The target was a DUF7770 domain-containing protein from Claviceps.

Target sequence: MSILVHTIEALSVARSEVMDSNWRPIGFNKEDLKETVTDIHVCAYKSVCNADIGDEQRPAVNHWILFLELASHRSVRVDMSPIGFGDKYMQGQILVSSKENALTNNAIHRLSFPTRGNPEVKDIVGLINNKGLQEYTFTPEMIGCRYWVYKVVLHLEGEGLLGSGSADQTWRAIPYYYMDPSGRVELEVEKGTFGLLYESV

Starting nanobody sequence: QVQLQESGGGLVQSGGSLRLSCAASRNIIADYIMGWYRQAPGNQRELVASINWEDKTNYVDSVKGRFTISRDIAENTVYLQMNSLNPEDTAVYYCKGFNTGDDGFALYWGKGTQVTVSS

Predicted starting complex, target first:
């Protein structure tokens, strides 16, 4: 009885959850799931490190993040991130947060795409889950966020939620390391891998 | 800006124990991936142990069963308990913190603490 009940509950939770264990809410307001998304911003953050570390210890890539701008002029931050150091922790988790501002001041480079069809946050979450985008493994060097954000934009475009050319613009922007205070250098896009549930466009 | 300060290193006899501490200058321990690395002379820096926000841990094979990483969120501190030390554990031990939060791709290292294990 107890073993069967635990098994049924686990299966029900996995199938019924919009944000399963691949998602980590961090200050996320569940009421925002019903908010209309007017724009999707693809943002490169500058890299931050101790001033006194050596160059080989500095970050070698910008971290790329999605911001879902809400009609209420707030946003939801969607951030695919590694869960640990070392080979067995290359699998990512989507950190999701409600923000009081429509735009981040921390982006060193930003692309902005108006949405089509008045999607709600839950529709974006649902697309990510339905396409298997939430199951993502980083490279052994713990990078791959640029490929992930590109694939999300690609699927949003393919479902008609973003305009034609959104994915191409993203692809053209991500093969760089954007330097603070200015400049950029070419940086080949390291690709992580999607899990078994991934559905290609 | 975050600073990480290691302490607890020193000279110890083989078979002995040490506890390393890594104090963070801001409250980051709850949300960051934290880890210990070590570097012996002439070698590359290598991962020893890590812990994440869900207390999931990872250890290199050579320290499993002997070393334990832990964290105290209230004290902003990560620990490495090192038992059954042997001379091959002699190295500078570094604390590392990593997060992709609001500050972006944040990566911080401590300055290191020397551990010397005598035969």
């Amino acid at each position: 009885m107890s073993i069967l009940v635990h098994t049924i509950e686990a299966l029900s939770v996995a199938r019924s959850e919009v944000m399963d264990s691949n998602w980590r809410p961090i200050g996320f307001n569940k009421e925002d799931l019903k908010e209309t998304v007017t724009d999707i911003h693809v943002c490169a953050y500058k890299s931050v490190c101790n001033a006194d570390i050596g160059d080989e210890q500095r970050p070698a890539v910008n971290h790329w993040i999605l911001f879902l701008e809400l009609a209420s002029h707030r946003s939801v931050r969607v951030d695919m991130s590694p869960i640990g150091f070392g080979d067995k922790y290359m699998q990512g988790q989507i950190l999701v947060s409600s923000k009081e501002n429509a735009l981040t001041n921390n982006a060193i480079h930003r692309l902005s795409f108006p949405t089509r069809g008045n999607p709600e946050v839950k529709d974006i979450v649902g697309l990510i889950n339905n396409k298997g985008l939430q199951e993502y493994t980083f490279t052994p060097e713990m990078i791959g966020c640029r490929y992930w954000v590109y694939k999300v934009v690609l699927h949003l475009e393919g479902e008609g939620l973003l305009g034609s050319g959104s994915a191409d613009q993203t692809w053209r922007a991500i093969p760089y390391y954007y330097m603070d205070p200015s400049g950029r250098v070419e940086l080949e896009v390291e690709k992580g891998t999607f899990g078994l549930l991934y559905e290609s466009v | 800006q975050v600073q990480l300060q290691e302490s607890g290193g020193g000279l110890v006899q083989s078979g002995g124990s040490l506890r390393l501490s890594c104090a963070a200058s801001r409250n980051i321990i709850a949300d960051y991936i934290m880890g210990w690395y070590r570097q012996a002379p002439g070698n590359q820096r290598e991962l020893v142990a890590s812990i994440n926000w869900e207390d999931k841990t990872n250890y290199v094979d050579s320290v499993k069963g002997r070393f334990t990483i832990s964290r105290d969120i209230a004290e902003n501190t990560v620990y490495l308990q090192m038992n059954s030390l042997n001379p091959e554990d002699t190295a500078v031990y570094y604390c590392k913190g990593f997060n992709t939060g609001d500050d972006g791709f944040a990566l911080y290292w401590g300055k290191g603490t020397q551990v010397t294990v005598s035969s």

All structures and outcomes described here came from computed predictions, not from measurements.

The first mutant was N52S+G101D+L107N+Y108H. Binder residues Asn52, Gly101 and Leu107 had hydrogen-bonded to target Ile83, Arg77 and Val48, respectively, while Tyr108 lay along target Val48 to Asn50. Relative to the parent (the best design so far), the substitutions greatly weakened the predicted association. No reliable binding mode emerged, so the loss could not be traced to any one of them.

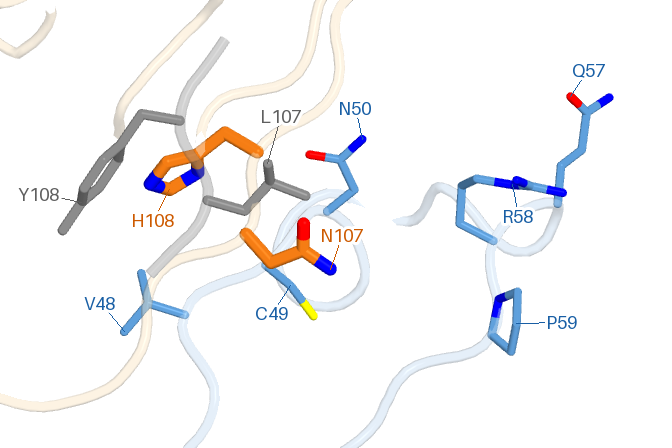
L107N+Y108H beside target Val48, Cys49, Asn50 and Pro59, with old side chains gray, new ones orange and target residues blue. Dashes in these pictures mark polar contacts in a single prediction; a bond that most other predictions lack is treated as absent in the text.

In I33V+G104D+F105L+A106N, binder Ile33 had rested on target Ile83 to Phe85, and Phe105 on target Ser47, Pro59, Val61 and His63; Gly104 and Ala106 had only grazed the surface. Once these substitutions were introduced, the nanobody became a much weaker predicted binder. It could not be placed with confidence, perhaps partly because leucine filled the site at 105 less well.

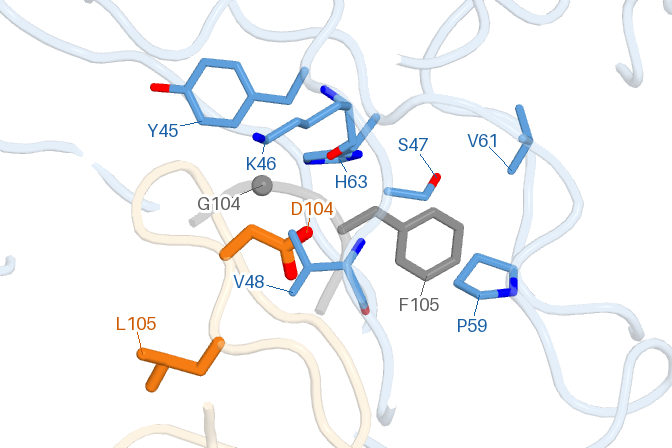
F105L+G104D overlaid on the parent's pose, near target Tyr45 to Val48 and His63.

T100A+G101A altered CDR3, where binder Thr100 had touched target His63 and hydrogen-bonded to Asp79 and Ser81, and both backbones had bonded to target Arg77. Benchmarked against the parent, the mutant ranked far lower for predicted binding. Ala101 kept its backbone bond, but Ala100 hardly reached the target, and backbone bonds to target Val48 and Asn106 disappeared. The threonine hydroxyl had probably helped position this loop.

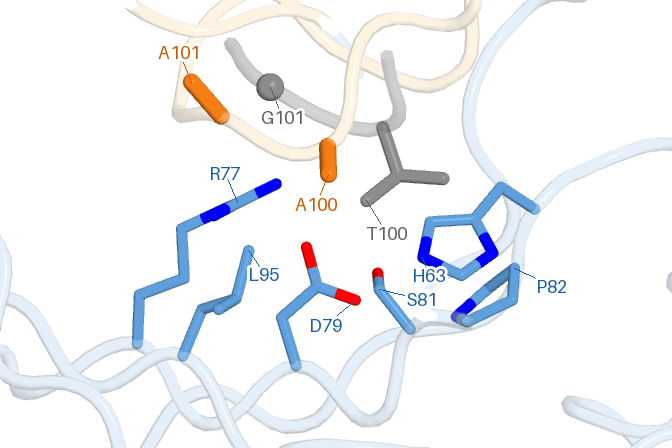
T100A+G101A near target His63, Arg77, Asp79 and Ser81.

G101L+D102W replaced binder Gly101, bonded to target Arg77, and Asp102, which had formed a salt bridge with target Lys99. Predicted binding strength seemed about level with the parent, which was kept. Leu101 settled against target Ile26 and Leu95, whereas Trp102 only brushed target Asn106. New hydrophobic contact may have offset the lost polar bonds.

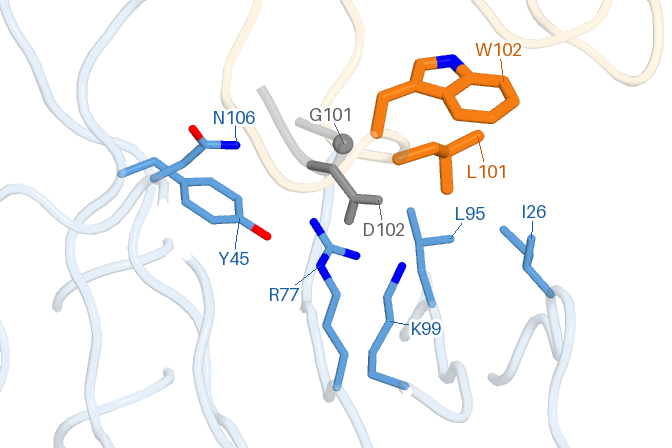
G101L+D102W near target Ile26, Arg77, Leu95, Lys99 and Asn106.

I33V+L107H changed binder Ile33, on target Ile83 to Phe85, and Leu107, which had touched target Pro59 and paired backbones with Val48. Relative to the parent, this did not appreciably alter the modelled association, and neither substitution was retained. Both new residues kept those contacts, probably because valine resembles isoleucine and backbone pairing can survive a change of side chain.

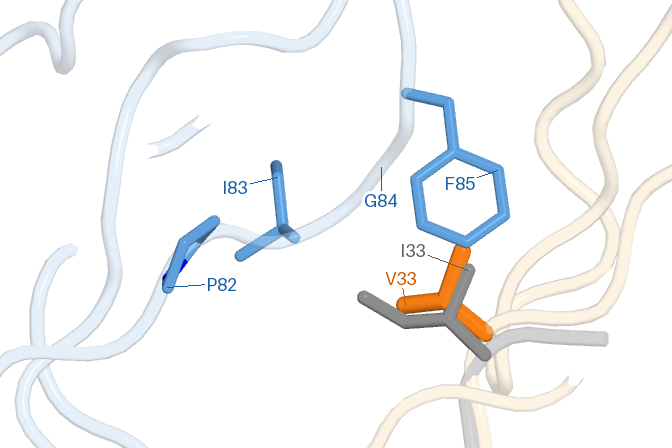
I33V beside target Pro82 to Phe85.

F105Q+L107M replaced the binder's Phe105 and Leu107, which had both paired with the backbone of target Val48 and leaned on Pro59. With these substitutions, the nanobody became a tighter predicted binder and the new parent. Met107 behaved as leucine had, while Gln105 added hydrogen bonds to target Ser47 and the backbones of Lys46, Val61 and His63. Its amide probably satisfied polar groups that a phenyl ring could only cover, although F105Q was not tested alone.

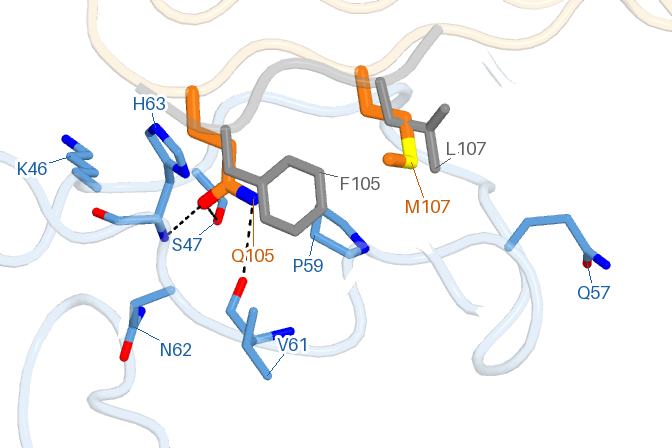
F105Q+L107M among target Lys46, Ser47, Pro59, Val61 and His63.

In E54D+K56I+F98L+N99S, binder Lys56 had touched target Ile83 and binder Phe98 had touched target Phe85, while Glu54 and Asn99 had no consistent partner. Compared with the parent, the mutant ranked higher for predicted binding, and all four substitutions were carried forward. Asp54 formed a salt bridge with target Arg24, Ile56 and Leu98 kept their predecessors' contacts, and Ser99 remained unengaged. The new charge pair was a plausible contributor, but its effect could not be separated from the others.

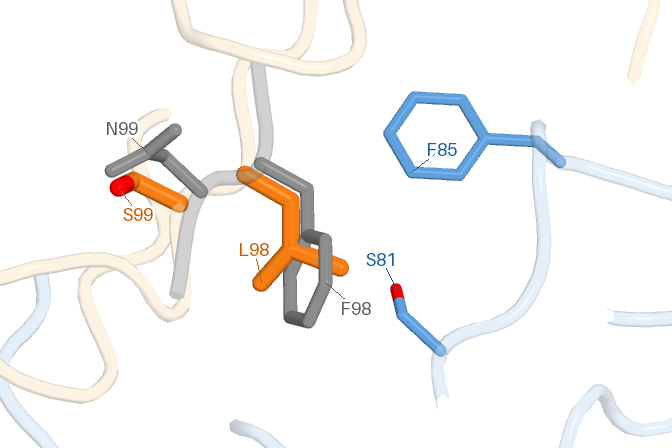
F98L+N99S near target Ser81 and Phe85.

K96W+T100G removed binder Lys96, which had lain against target Phe85, and Thr100, which had contacted target Tyr45, His63, Arg77 and Asp79. Computed binding strength seemed far lower than for the parent, and no dependable complex was obtained. Tryptophan may have crowded target Phe85, and glycine may have loosened CDR3.

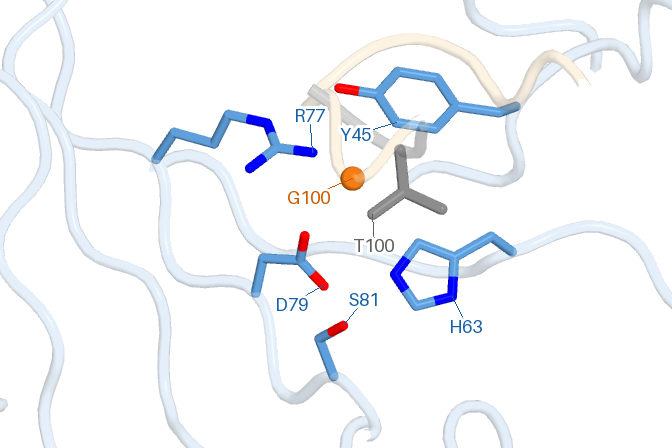
T100G overlaid on the parent's pose, near target Tyr45, His63, Arg77 and Asp79.

S50T+W53S changed CDR2, where binder Ser50 had hydrogen-bonded to the backbone of target Phe85, and Trp53 had covered target Arg24 and Leu95. Relative to the parent, the pair sharply weakened the predicted association. The nanobody shifted: Thr50 met target Met90, Ser53 scarcely reached target Arg24, and binder Ile33 and Tyr37 left target Phe85. Either an extra methyl in a tight space or the loss of a large ring could have been responsible.

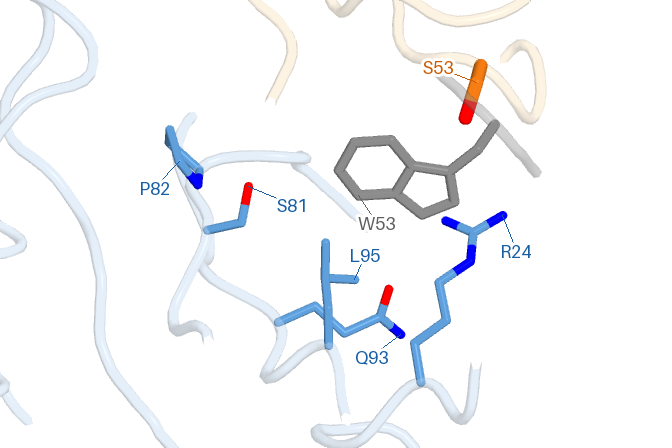
W53S near target Arg24, Gln93 and Leu95.

In N58G+G104K, binder Asn58 had bonded to the backbone of target Phe85 and touched Met90, while Gly104 had skimmed target Tyr45 and Asn106. Once both were replaced, the nanobody became a far weaker binder in the model. Its position moved, with Lys104 reaching target Val48 and Gly58 losing the hydrogen bond. Binder Ile33 and Tyr37 again lost target Phe85, suggesting that the asparagine had helped hold that loop.

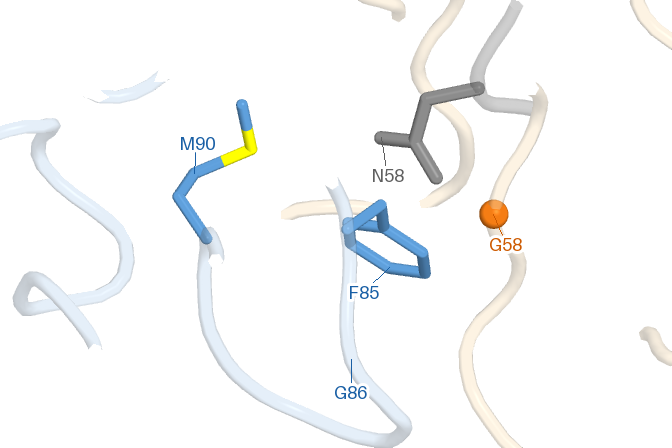
N58G beside target Phe85, Gly86 and Met90.

W53Y+G101F replaced binder Trp53, on target Arg24 and Leu95, and Gly101, whose backbone in this parent bonded to target Tyr45. Benchmarked against the parent, the mutant ranked higher for predicted binding and took its place. Tyr53 stayed on target Arg24 and hydrogen-bonded to Gln93, while Phe101 met target Ile26 and made a backbone bond to Arg77. Binder Asp103 also gained bonds to target Tyr45 and Thr104. Together these apparently outweighed the loss of binder Thr100's bond to target Asp79 and binder Asp102's salt bridge to target Lys99.

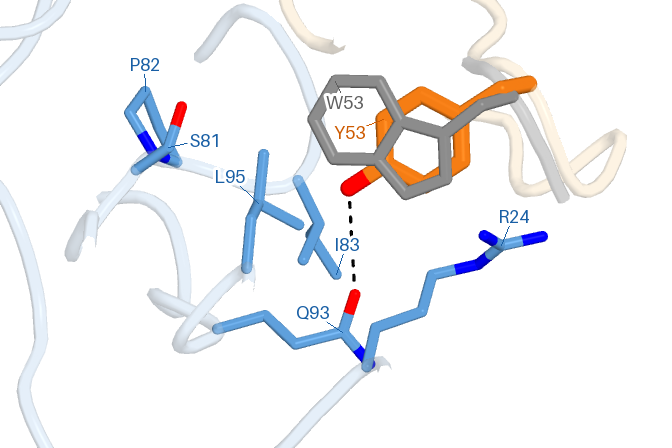
W53Y near target Arg24, Ile83, Gln93 and Leu95.

In Y53H+D54T+K96S+T100P, binder Tyr53 and Asp54 had engaged target Arg24, Lys96 had touched target Phe85, and Thr100 had made only marginal contact. Predicted binding strength seemed far below the parent's. No trustworthy structure resulted, though removing the acid that paired with target Arg24 and constraining CDR3 with proline were both plausible costs.

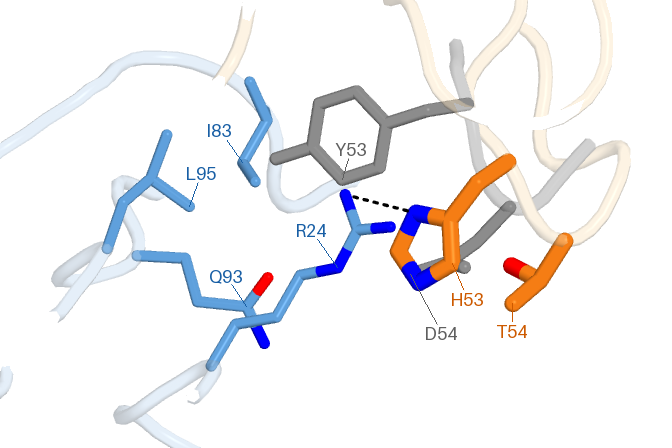
Y53H+D54T near target Arg24, Ile83 and Gln93.

I28V+I56T+F101G+Q105L involved binder Ile28, which had no stable contact, Ile56 on target Ile83, Phe101 on target Ile26, and Gln105, bonded to the backbones of target Val61 and His63. Relative to the parent, the set greatly weakened the computed association and left the binding mode unresolved. Leucine could not have made the amide's hydrogen bonds, and threonine and glycine probably gave up hydrophobic contact as well.

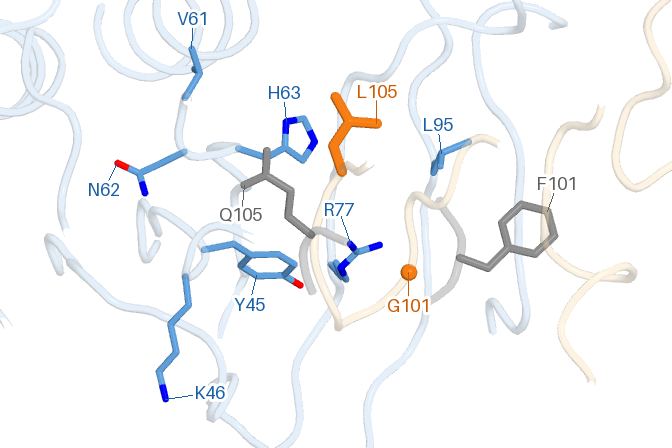
Q105L+F101G near target Tyr45, Val61, His63 and Arg77.

In I33Y+L98Q+T100K+Y108W, binder Ile33 and Leu98 had contacted target Phe85, Thr100 had sat loosely by target Arg77 and Asp79, and Tyr108 had touched target Asn50. With these substitutions, the nanobody became a much weaker predicted binder, with no convincing placement. Added bulk and polarity around target Phe85 may have contributed, as may a lysine close to target Arg77.

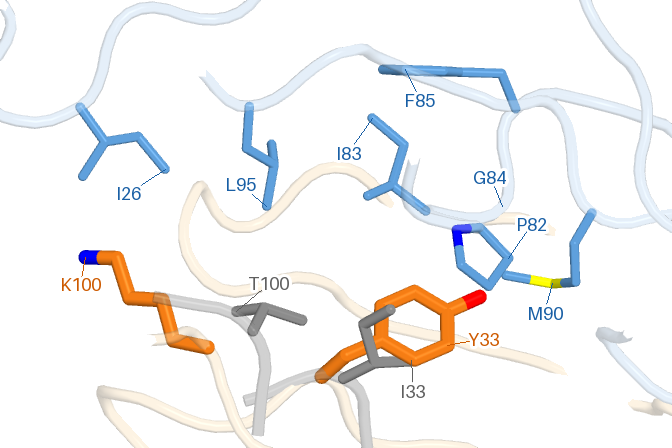
I33Y+T100K near target Ile26, Pro82 to Phe85, and Leu95.

L98V+G104L changed binder Leu98, on target Phe85, and Gly104, which had just reached target Tyr45, Arg77 and Asn106. Set against the parent, the mutant ranked about equally for predicted binding and was not carried forward. Val98 still met target Phe85, and Leu104 rested on target Val48 and Asn106. Binder Thr100 regained its bond to target Asp79, but backbone bonds to target Arg77 were lost, so gains and losses may have cancelled.

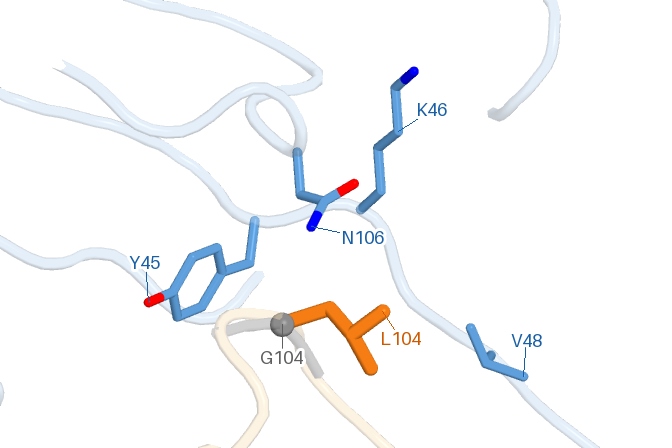
G104L near target Tyr45, Lys46, Val48 and Asn106.

S50D+K96P replaced binder Ser50 and Lys96, which had both touched target Phe85, the serine also bonding to its backbone. Modelled binding strength seemed far lower than for the parent, and the arrangement of the complex was uncertain. A carboxylate was probably costly to bury beside the phenyl ring, and proline may have distorted the strand leading into CDR3.

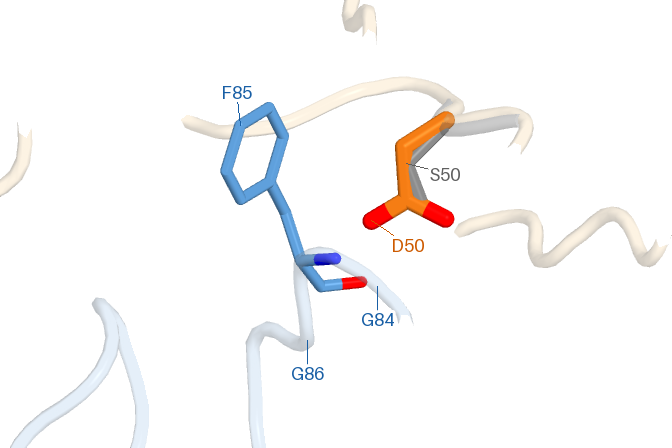
S50D overlaid on the parent's pose, beside target Gly84, Phe85 and Gly86.

The best design overall carried W53Y+E54D+K56I+F98L+N99S+G101F+F105Q+L107M. It ranked far above the starting nanobody for predicted binding, and its interface was modelled with confidence.

Final sequence: QVQLQESGGGLVQSGGSLRLSCAASRNIIADYIMGWYRQAPGNQRELVASINYDDITNYVDSVKGRFTISRDIAENTVYLQMNSLNPEDTAVYYCKGLSTFDDGQAMYWGKGTQVTVSS

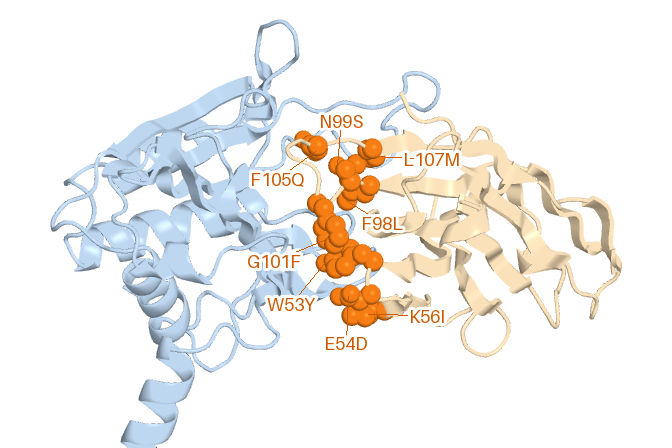
The final complex, with the target pale blue, the binder pale orange and side chains that differ from the start as orange spheres.

The predictions favored a binder that surrounded target Phe85 with its own Ile33, Tyr37, Leu47, Lys96 and Leu98, while Ser50, Asn52 and Asn58 hydrogen-bonded to that target loop's backbone. Valine was tolerated at binder positions 33 and 98. Beside target Arg24, they favored an aromatic residue at binder position 53 and aspartate at 54. In CDR3, they favored phenylalanine at 101 against target Ile26, glutamine at 105 for the backbones of target Val61 and His63, and backbone pairing of 105 and 107 with target Val48.

The predictions argued against replacing binder Ser50, Asn52, Asn58, Lys96 or Thr100, placing a charge at 104, or using leucine at 105. Every mutant with such a substitution fared much worse, although each carried other changes too, so the individual preferences remained inferences.